Biochemist: Which surface does this 68-residue minibinder cover on its target, a bacterial plasmid stabilization protein?

The target sequence is: MILKNVGSVPQTPIYLPEARNAVKKLPPAIKPSVKHGIERFINHPFDGKELVDELSSFRSIAIGKYRIIYMIIEKQRLIEIYFIGHRRDVYMSFKELLEKINKSPF

The starting binder is: QNEFAELYAPLRSMPAKELKRQEPEWKKKFEELAARKAAESEEAAREAARNLRHFELLVASKPLFEDQ

Predicted complex (target, then binder):
Amino acid sequence: MILKNVGSVPQTPIYLPEARNAVKKLPPAIKPSVKHGIERFINHPFDGKELVDELSSFRSIAIGKYRIIYMIIEKQRLIEIYFIGHRRDVYMSFKELLEKINKSPF
Amino acid sequence: QNEFAELYAPLRSMPAKELKRQEPEWKKKFEELAARKAAESEEAAREAARNLRHFELLVASKPLFEDQ
């Protein structure tokens, strides 16, 4: 049995400012596992959980106790990583970020 | 379409230090393509702006997870 991804080229992650700040603040002991988890998931970006309600355009993937919130841009083979945070508060923090973005449409 | 994808292709594997060194040249290439595409239609203009933002994010993203 052979399973293959159409297009097979790995997706390229790009990190929005809040996600970049979160990476810089990761505990040193956790940073390698987050890095490896990202490298793994970008080859299978549709495996992430689709979010609901006002977050329905986004997906999340779990790496240990952390969550990464992202969007797939298939046309350009990009993954926009919007937020990285501890599972306890990541969704609330991301909702607050989205409210700021929506106040500046276009 | 394929034009922006062609610009991204060599950047995907480029090391962070090399991309930073070449950033002005690549920024000019993206800006010139974006300006040409923007003249074609409103939809093409939005796509071009999105690609230019993605280039800027790519440059900022490459050094992530490297020692600072």

Structural biologist: It covers several strands and the neighboring helices, a patch mixing hydrophobic and polar side chains. The binder's helix 1 sits near target residues Thr12 and Gln76 to Leu78, while helix 3 runs across the target's Ile14 and Tyr15 toward Val23 and Lys35. All structures and binding outcomes here are computed rather than measured.

Biochemist: What does F65W do in the binder's helix 3?

Structural biologist: Predicted binding is stronger. Phe65 rests against the target's Tyr15, Val23, Lys31, Lys35 and Ile38. Tryptophan retains the valine and both lysines, exchanges Ile38 for Val34 and hydrogen-bonds to Tyr15. Its indole, a broad ring with a polar NH, probably suits this partly polar site. This becomes the working design.

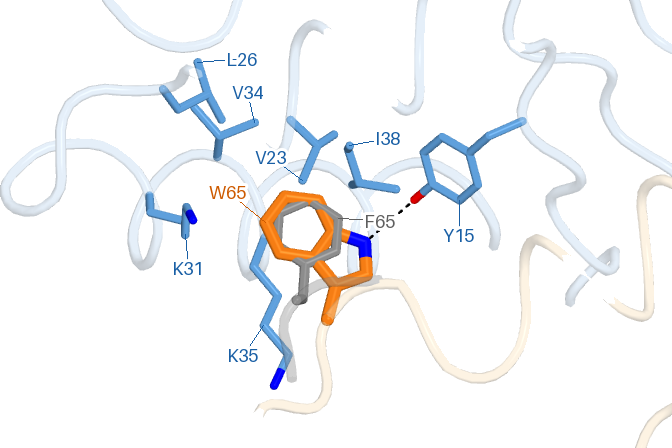
F65W, with the old side chain gray, the new one orange and target residues, including Tyr15, Val23 and Val34, blue. Only one of the repeated predictions is pictured each time, with dashes for its possible hydrogen bonds; a bond that most other predictions lack is treated as absent in the text.

Biochemist: And S61Y, a turn back along that helix?

Structural biologist: It is predicted to be very damaging. Ser61 touches target Ile14 and hydrogen-bonds to the backbone of Tyr15. Tyrosine loses that bond and lies against the target's Tyr15 and Arg20. Some contacts appear elsewhere, but binder Arg12 loses its bonds to the target backbone, suggesting that the ring shifts the whole binder. Serine stays.

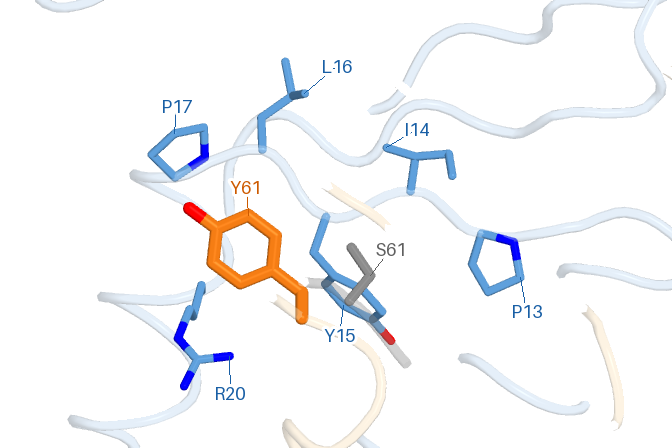
S61Y beside target Ile14, Tyr15 and Arg20.

Biochemist: How does L58Y, also in helix 3, fare?

Structural biologist: Predicted binding is much weaker. Leu58 sits against target Ile14. Tyrosine reaches Thr12 as well, but the binder's Tyr8 loses contact with target Gln76, and binder Arg12 loses its bond to target Arg77. The extra bulk may disturb how helix 1 sits, and leucine remains.

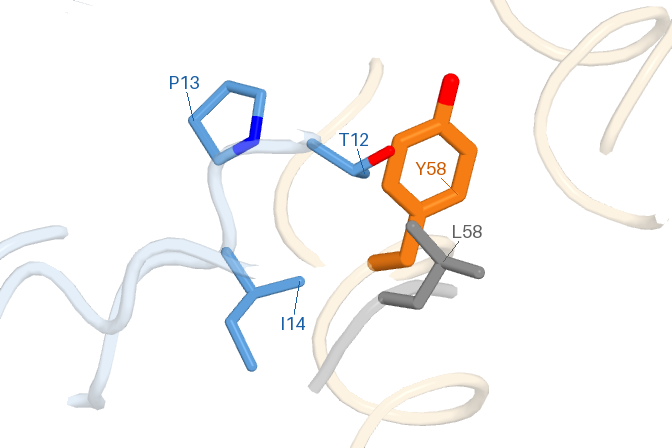
L58Y with target Thr12, Pro13 and Ile14.

Biochemist: What about R12Q in helix 1?

Structural biologist: That trial is inferior by the score. Arg12 hydrogen-bonds to the target's Thr12 and to the backbone of Gln76 and Arg77. The shorter glutamine holds only Thr12. Those backbone bonds apparently outweigh any repulsion from target Arg77, so arginine stays.

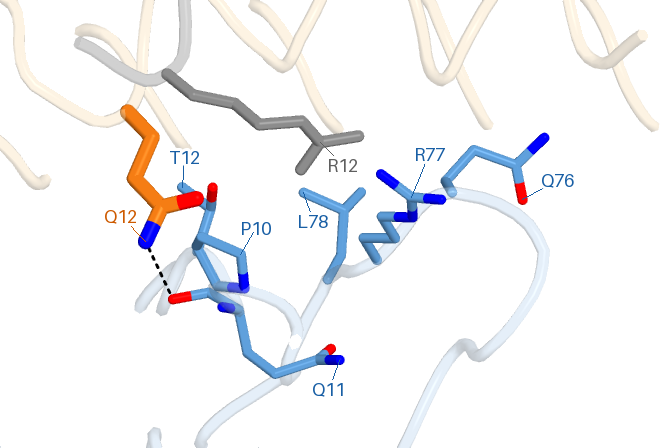
R12Q near target Thr12, Gln76 and Arg77.

Biochemist: What happens with R53E, a charge reversal in helix 3?

Structural biologist: It is predicted to be tolerated, with no clear change. Arg53 only grazes target Leu16, and glutamate finds no lasting partner. Charge seems to matter little at this fringe, and the working design keeps arginine.

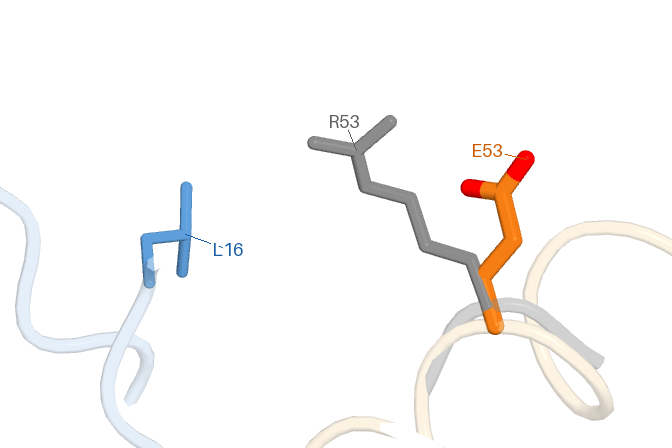
R53E next to target Leu16.

Biochemist: And S61V together with W65Y?

Structural biologist: The pair is far inferior by the score and is dropped. Valine lacks the hydroxyl with which serine bonds to the target's Tyr15 backbone, and tyrosine replaces the indole beside target Val23 and Val34. The variant cannot be placed reliably, so contacts cannot tell us which edit is responsible.

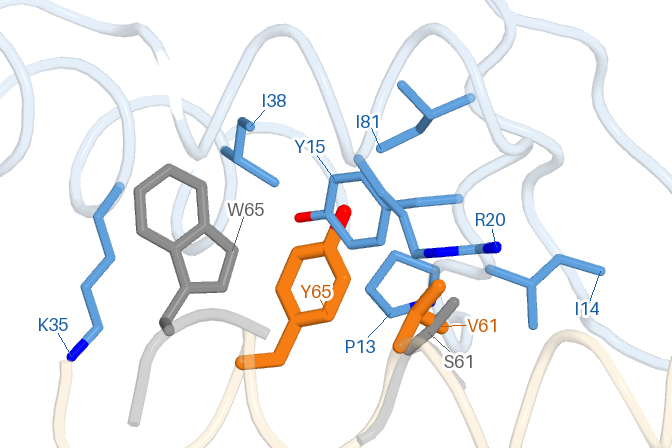
S61V and W65Y laid onto the earlier design's pose, near target Ile14, Tyr15 and Lys35.

Biochemist: What does F4K do, early in helix 1?

Structural biologist: Predicted binding is about the same. Phe4 brushes target Gln76, and lysine just as lightly brushes Lys75. Neither is really engaged, which probably explains why such different chemistry is tolerated. The edit is not carried forward.

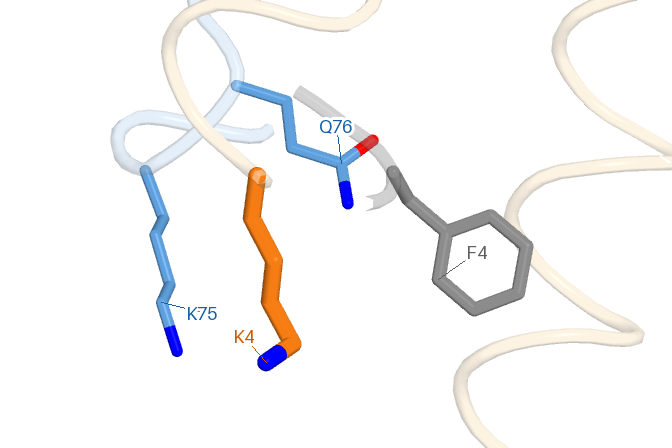
F4K alongside target Lys75 and Gln76.

Biochemist: How about L58A?

Structural biologist: It is predicted to be severely damaging, so leucine stays. Alanine scarcely reaches target Ile14, against which leucine nestles, and binder Tyr8 loses contact with target Gln76. A methyl group likely leaves this hydrophobic spot underfilled.

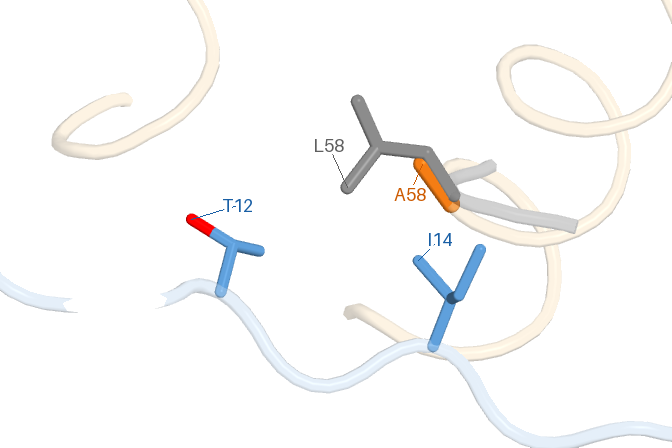
L58A with target Thr12 and Ile14.

Biochemist: What comes of combining S61G and W65K?

Structural biologist: Predicted binding is far weaker, and neither is kept. Glycine removes the hydroxyl that bonds to target Tyr15 and tends to loosen helices, while lysine puts a flexible positive chain where tryptophan meets the target's Lys31 and Lys35. Either could hurt, but no dependable bound arrangement emerges to support an explanation.

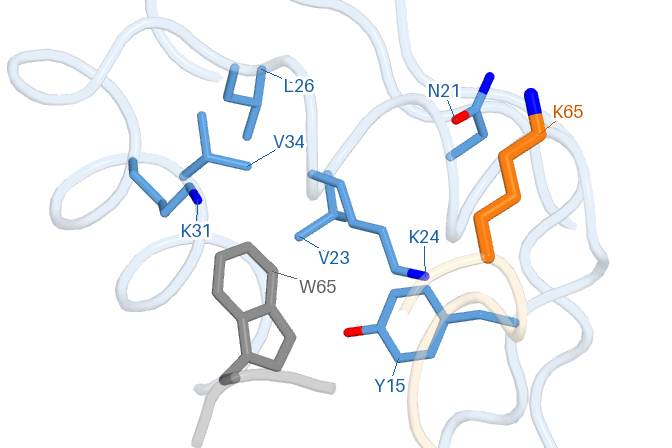
W65K, with the variant laid onto the earlier design's pose, near target Tyr15, Val23 and Lys31.

Biochemist: And L57R in helix 3?

Structural biologist: The edit is predicted to be tolerated, roughly level with the working design. Arginine preserves leucine's contacts with the target's Ile14 and Leu16 and adds a salt bridge to Glu80. The cost of desolvating and ordering a long charged chain may cancel that gain. It is not adopted.

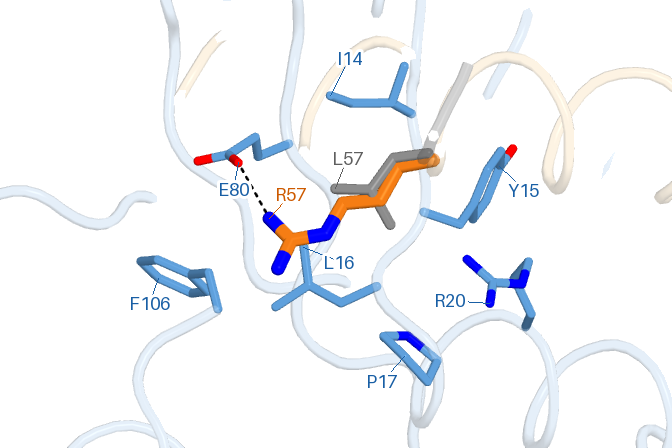
L57R among target Ile14, Leu16 and Glu80.

Biochemist: What does the trial with L58N show?

Structural biologist: Much weaker predicted binding, so leucine remains. Asparagine still touches target Ile14, and the contacts alone do not explain the drop. My inference is that a polar amide, although close to leucine in size, is a poor partner for that hydrocarbon side chain.

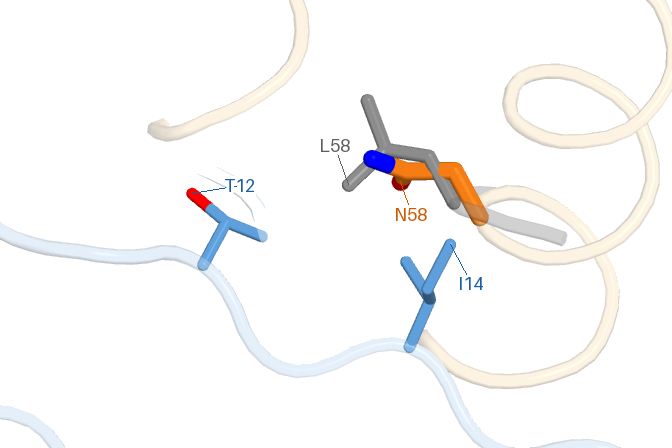
L58N beside target Thr12 and Ile14.

Biochemist: How does S61W compare?

Structural biologist: By the score it is far inferior, and serine is retained. Tryptophan leans on the target's Pro13 and Tyr15 but forfeits serine's backbone bond. Despite new contacts elsewhere, binder Arg12 loses its hydrogen bonds to target Thr12, Gln76 and Arg77. As with tyrosine, bulk here seems to displace the binder.

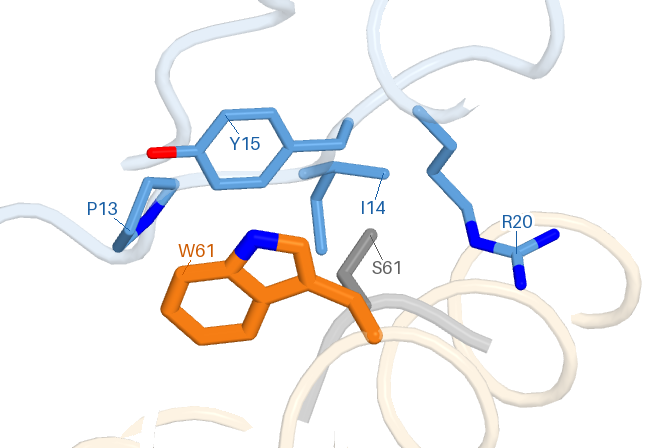
S61W with target Pro13, Ile14 and Tyr15.

Biochemist: What about L57H?

Structural biologist: It is predicted to be advantageous. Like leucine, histidine contacts the target's Ile14 and Leu16, but it also reaches Pro17 and hydrogen-bonds to Arg20. Binder Trp65 gains packing against target Tyr15 too. A compact ring may add a polar bond at less cost than a flexible arginine does. His57 joins Trp65 in the working design.

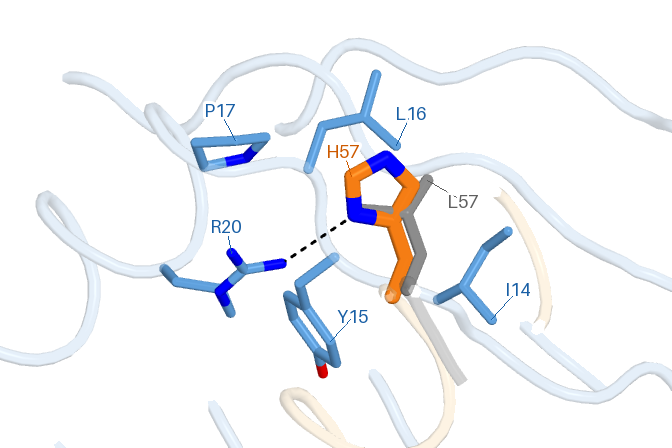
L57H among target Ile14, Leu16, Pro17 and Arg20.

Biochemist: And A5L with Y8F, both in helix 1?

Structural biologist: Together they are superior by the score. Leu5 keeps the hydrogen bond that alanine's backbone makes to target Gln76 and adds packing against Gln76 and Arg77. Phe8 touches the target's Gln76 and Leu78 just as tyrosine does. Elsewhere, binder Asn51 settles against target Gln76, while binder His54 loses packing with target Glu80. Fuller nonpolar coverage may explain the gain, but neither edit can be credited alone. Both enter the working design.

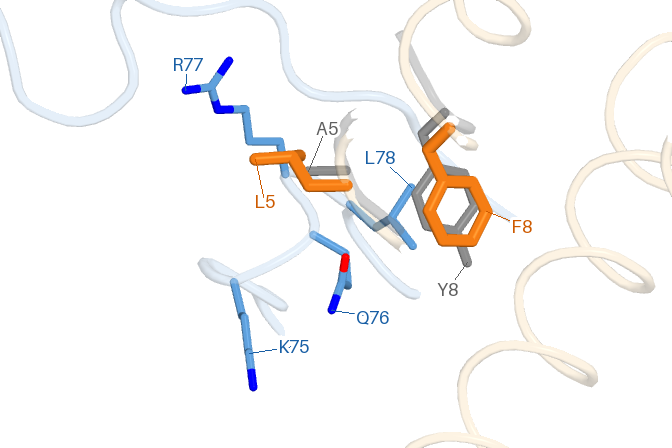
A5L and Y8F near target Gln76, Arg77 and Leu78.

Biochemist: What does S61V do by itself?

Structural biologist: Predicted binding is far weaker, so serine stays. Ser61 lies against target Tyr15 and bonds to its backbone, whereas the valine variant has no trustworthy placement. Given the aromatic replacements as well, this position probably needs both small size and a hydroxyl.

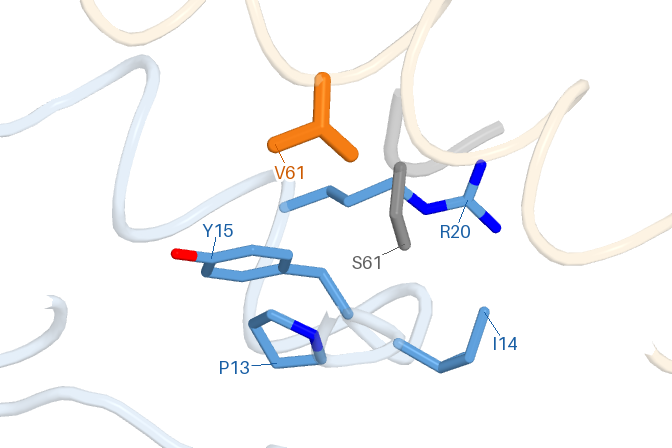
S61V laid onto the earlier design's pose, beside target Ile14 and Tyr15.

Biochemist: How do L64I and W65Y fare together, late in helix 3?

Structural biologist: They are predicted to be highly damaging. Ile64 keeps leucine's contacts with the target's Tyr15, Arg20 and Val23 but loses Lys24. Tyr65 lies against target Pro13 and Tyr15, giving up tryptophan's hydrogen bond and its contacts with Val23, Lys31, Val34 and Lys35. Vacating that site is a plausible cause, although the isoleucine may contribute. Neither is kept.

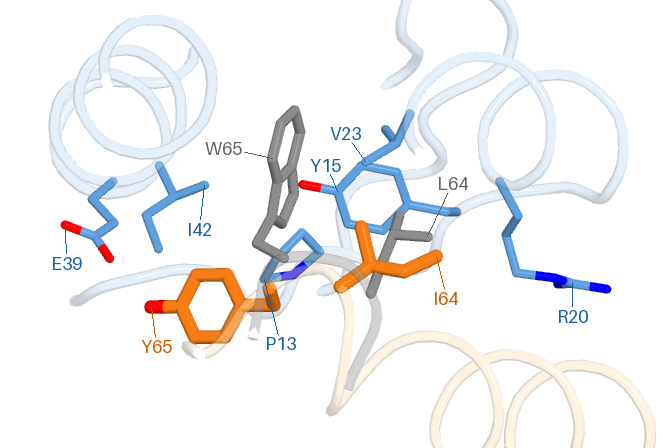
L64I and W65Y, with the old binder laid onto the new pose, near target Pro13, Tyr15, Arg20 and Val23.

Biochemist: And W65E?

Structural biologist: Predicted binding is much weaker, and tryptophan remains. Glutamate might seem to complement the target's Lys31 and Lys35, but it cannot supply the broad surface that the indole presents to them and to Tyr15, Val23 and Val34. That is an inference, since the variant's bound position is uncertain.

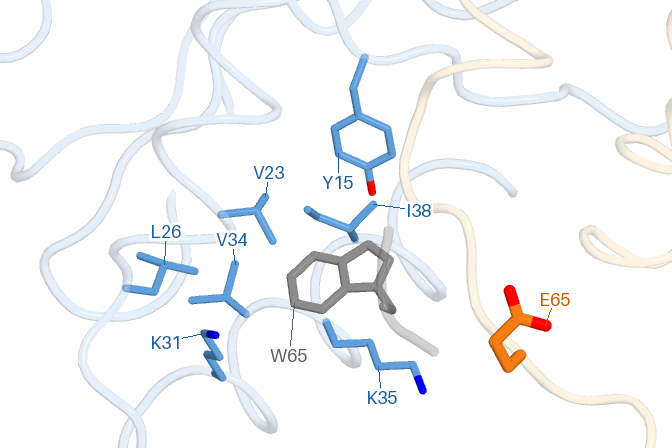
W65E laid onto the earlier design's pose, among target Tyr15, Val23, Lys31 and Lys35.

Biochemist: Which design is best overall?

Structural biologist: The one carrying A5L, Y8F, L57H and F65W, whose predicted binding is far stronger than the starting binder's.

Its sequence is: QNEFLELFAPLRSMPAKELKRQEPEWKKKFEELAARKAAESEEAAREAARNLRHFEHLVASKPLWEDQ

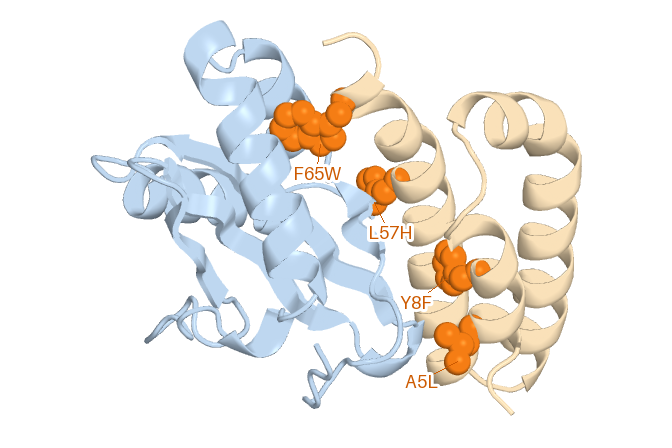
The whole final complex, with the target pale blue, the binder pale orange and the side chains changed by A5L, Y8F, L57H and F65W as orange spheres.

Biochemist: So what does this target want from a binder?

Structural biologist: Along the binder's helix 3, the predictions favor a small serine at 61 bonding to the target's Tyr15 backbone, a medium hydrophobic leucine at 58 against target Ile14, and a broad tryptophan at 65 between target Tyr15 and the helical surface around Val23 and Val34. At binder position 57 they favor histidine, which combines packing with a hydrogen bond to target Arg20.

In helix 1, they favor arginine at 12, long enough to reach the target backbone, and Leu5 with Phe8 as a pair over target Gln76 to Leu78. Binder positions 4 and 53 are peripheral and tolerate the charged replacements tried. The predictions argue against bulk or branching at 61, a tiny, polar or aromatic side chain at 58, glutamate at 65 and shortening 12 to glutamine. New contacts seem to help little when they come at the expense of the hydrogen bonds to the target's backbone.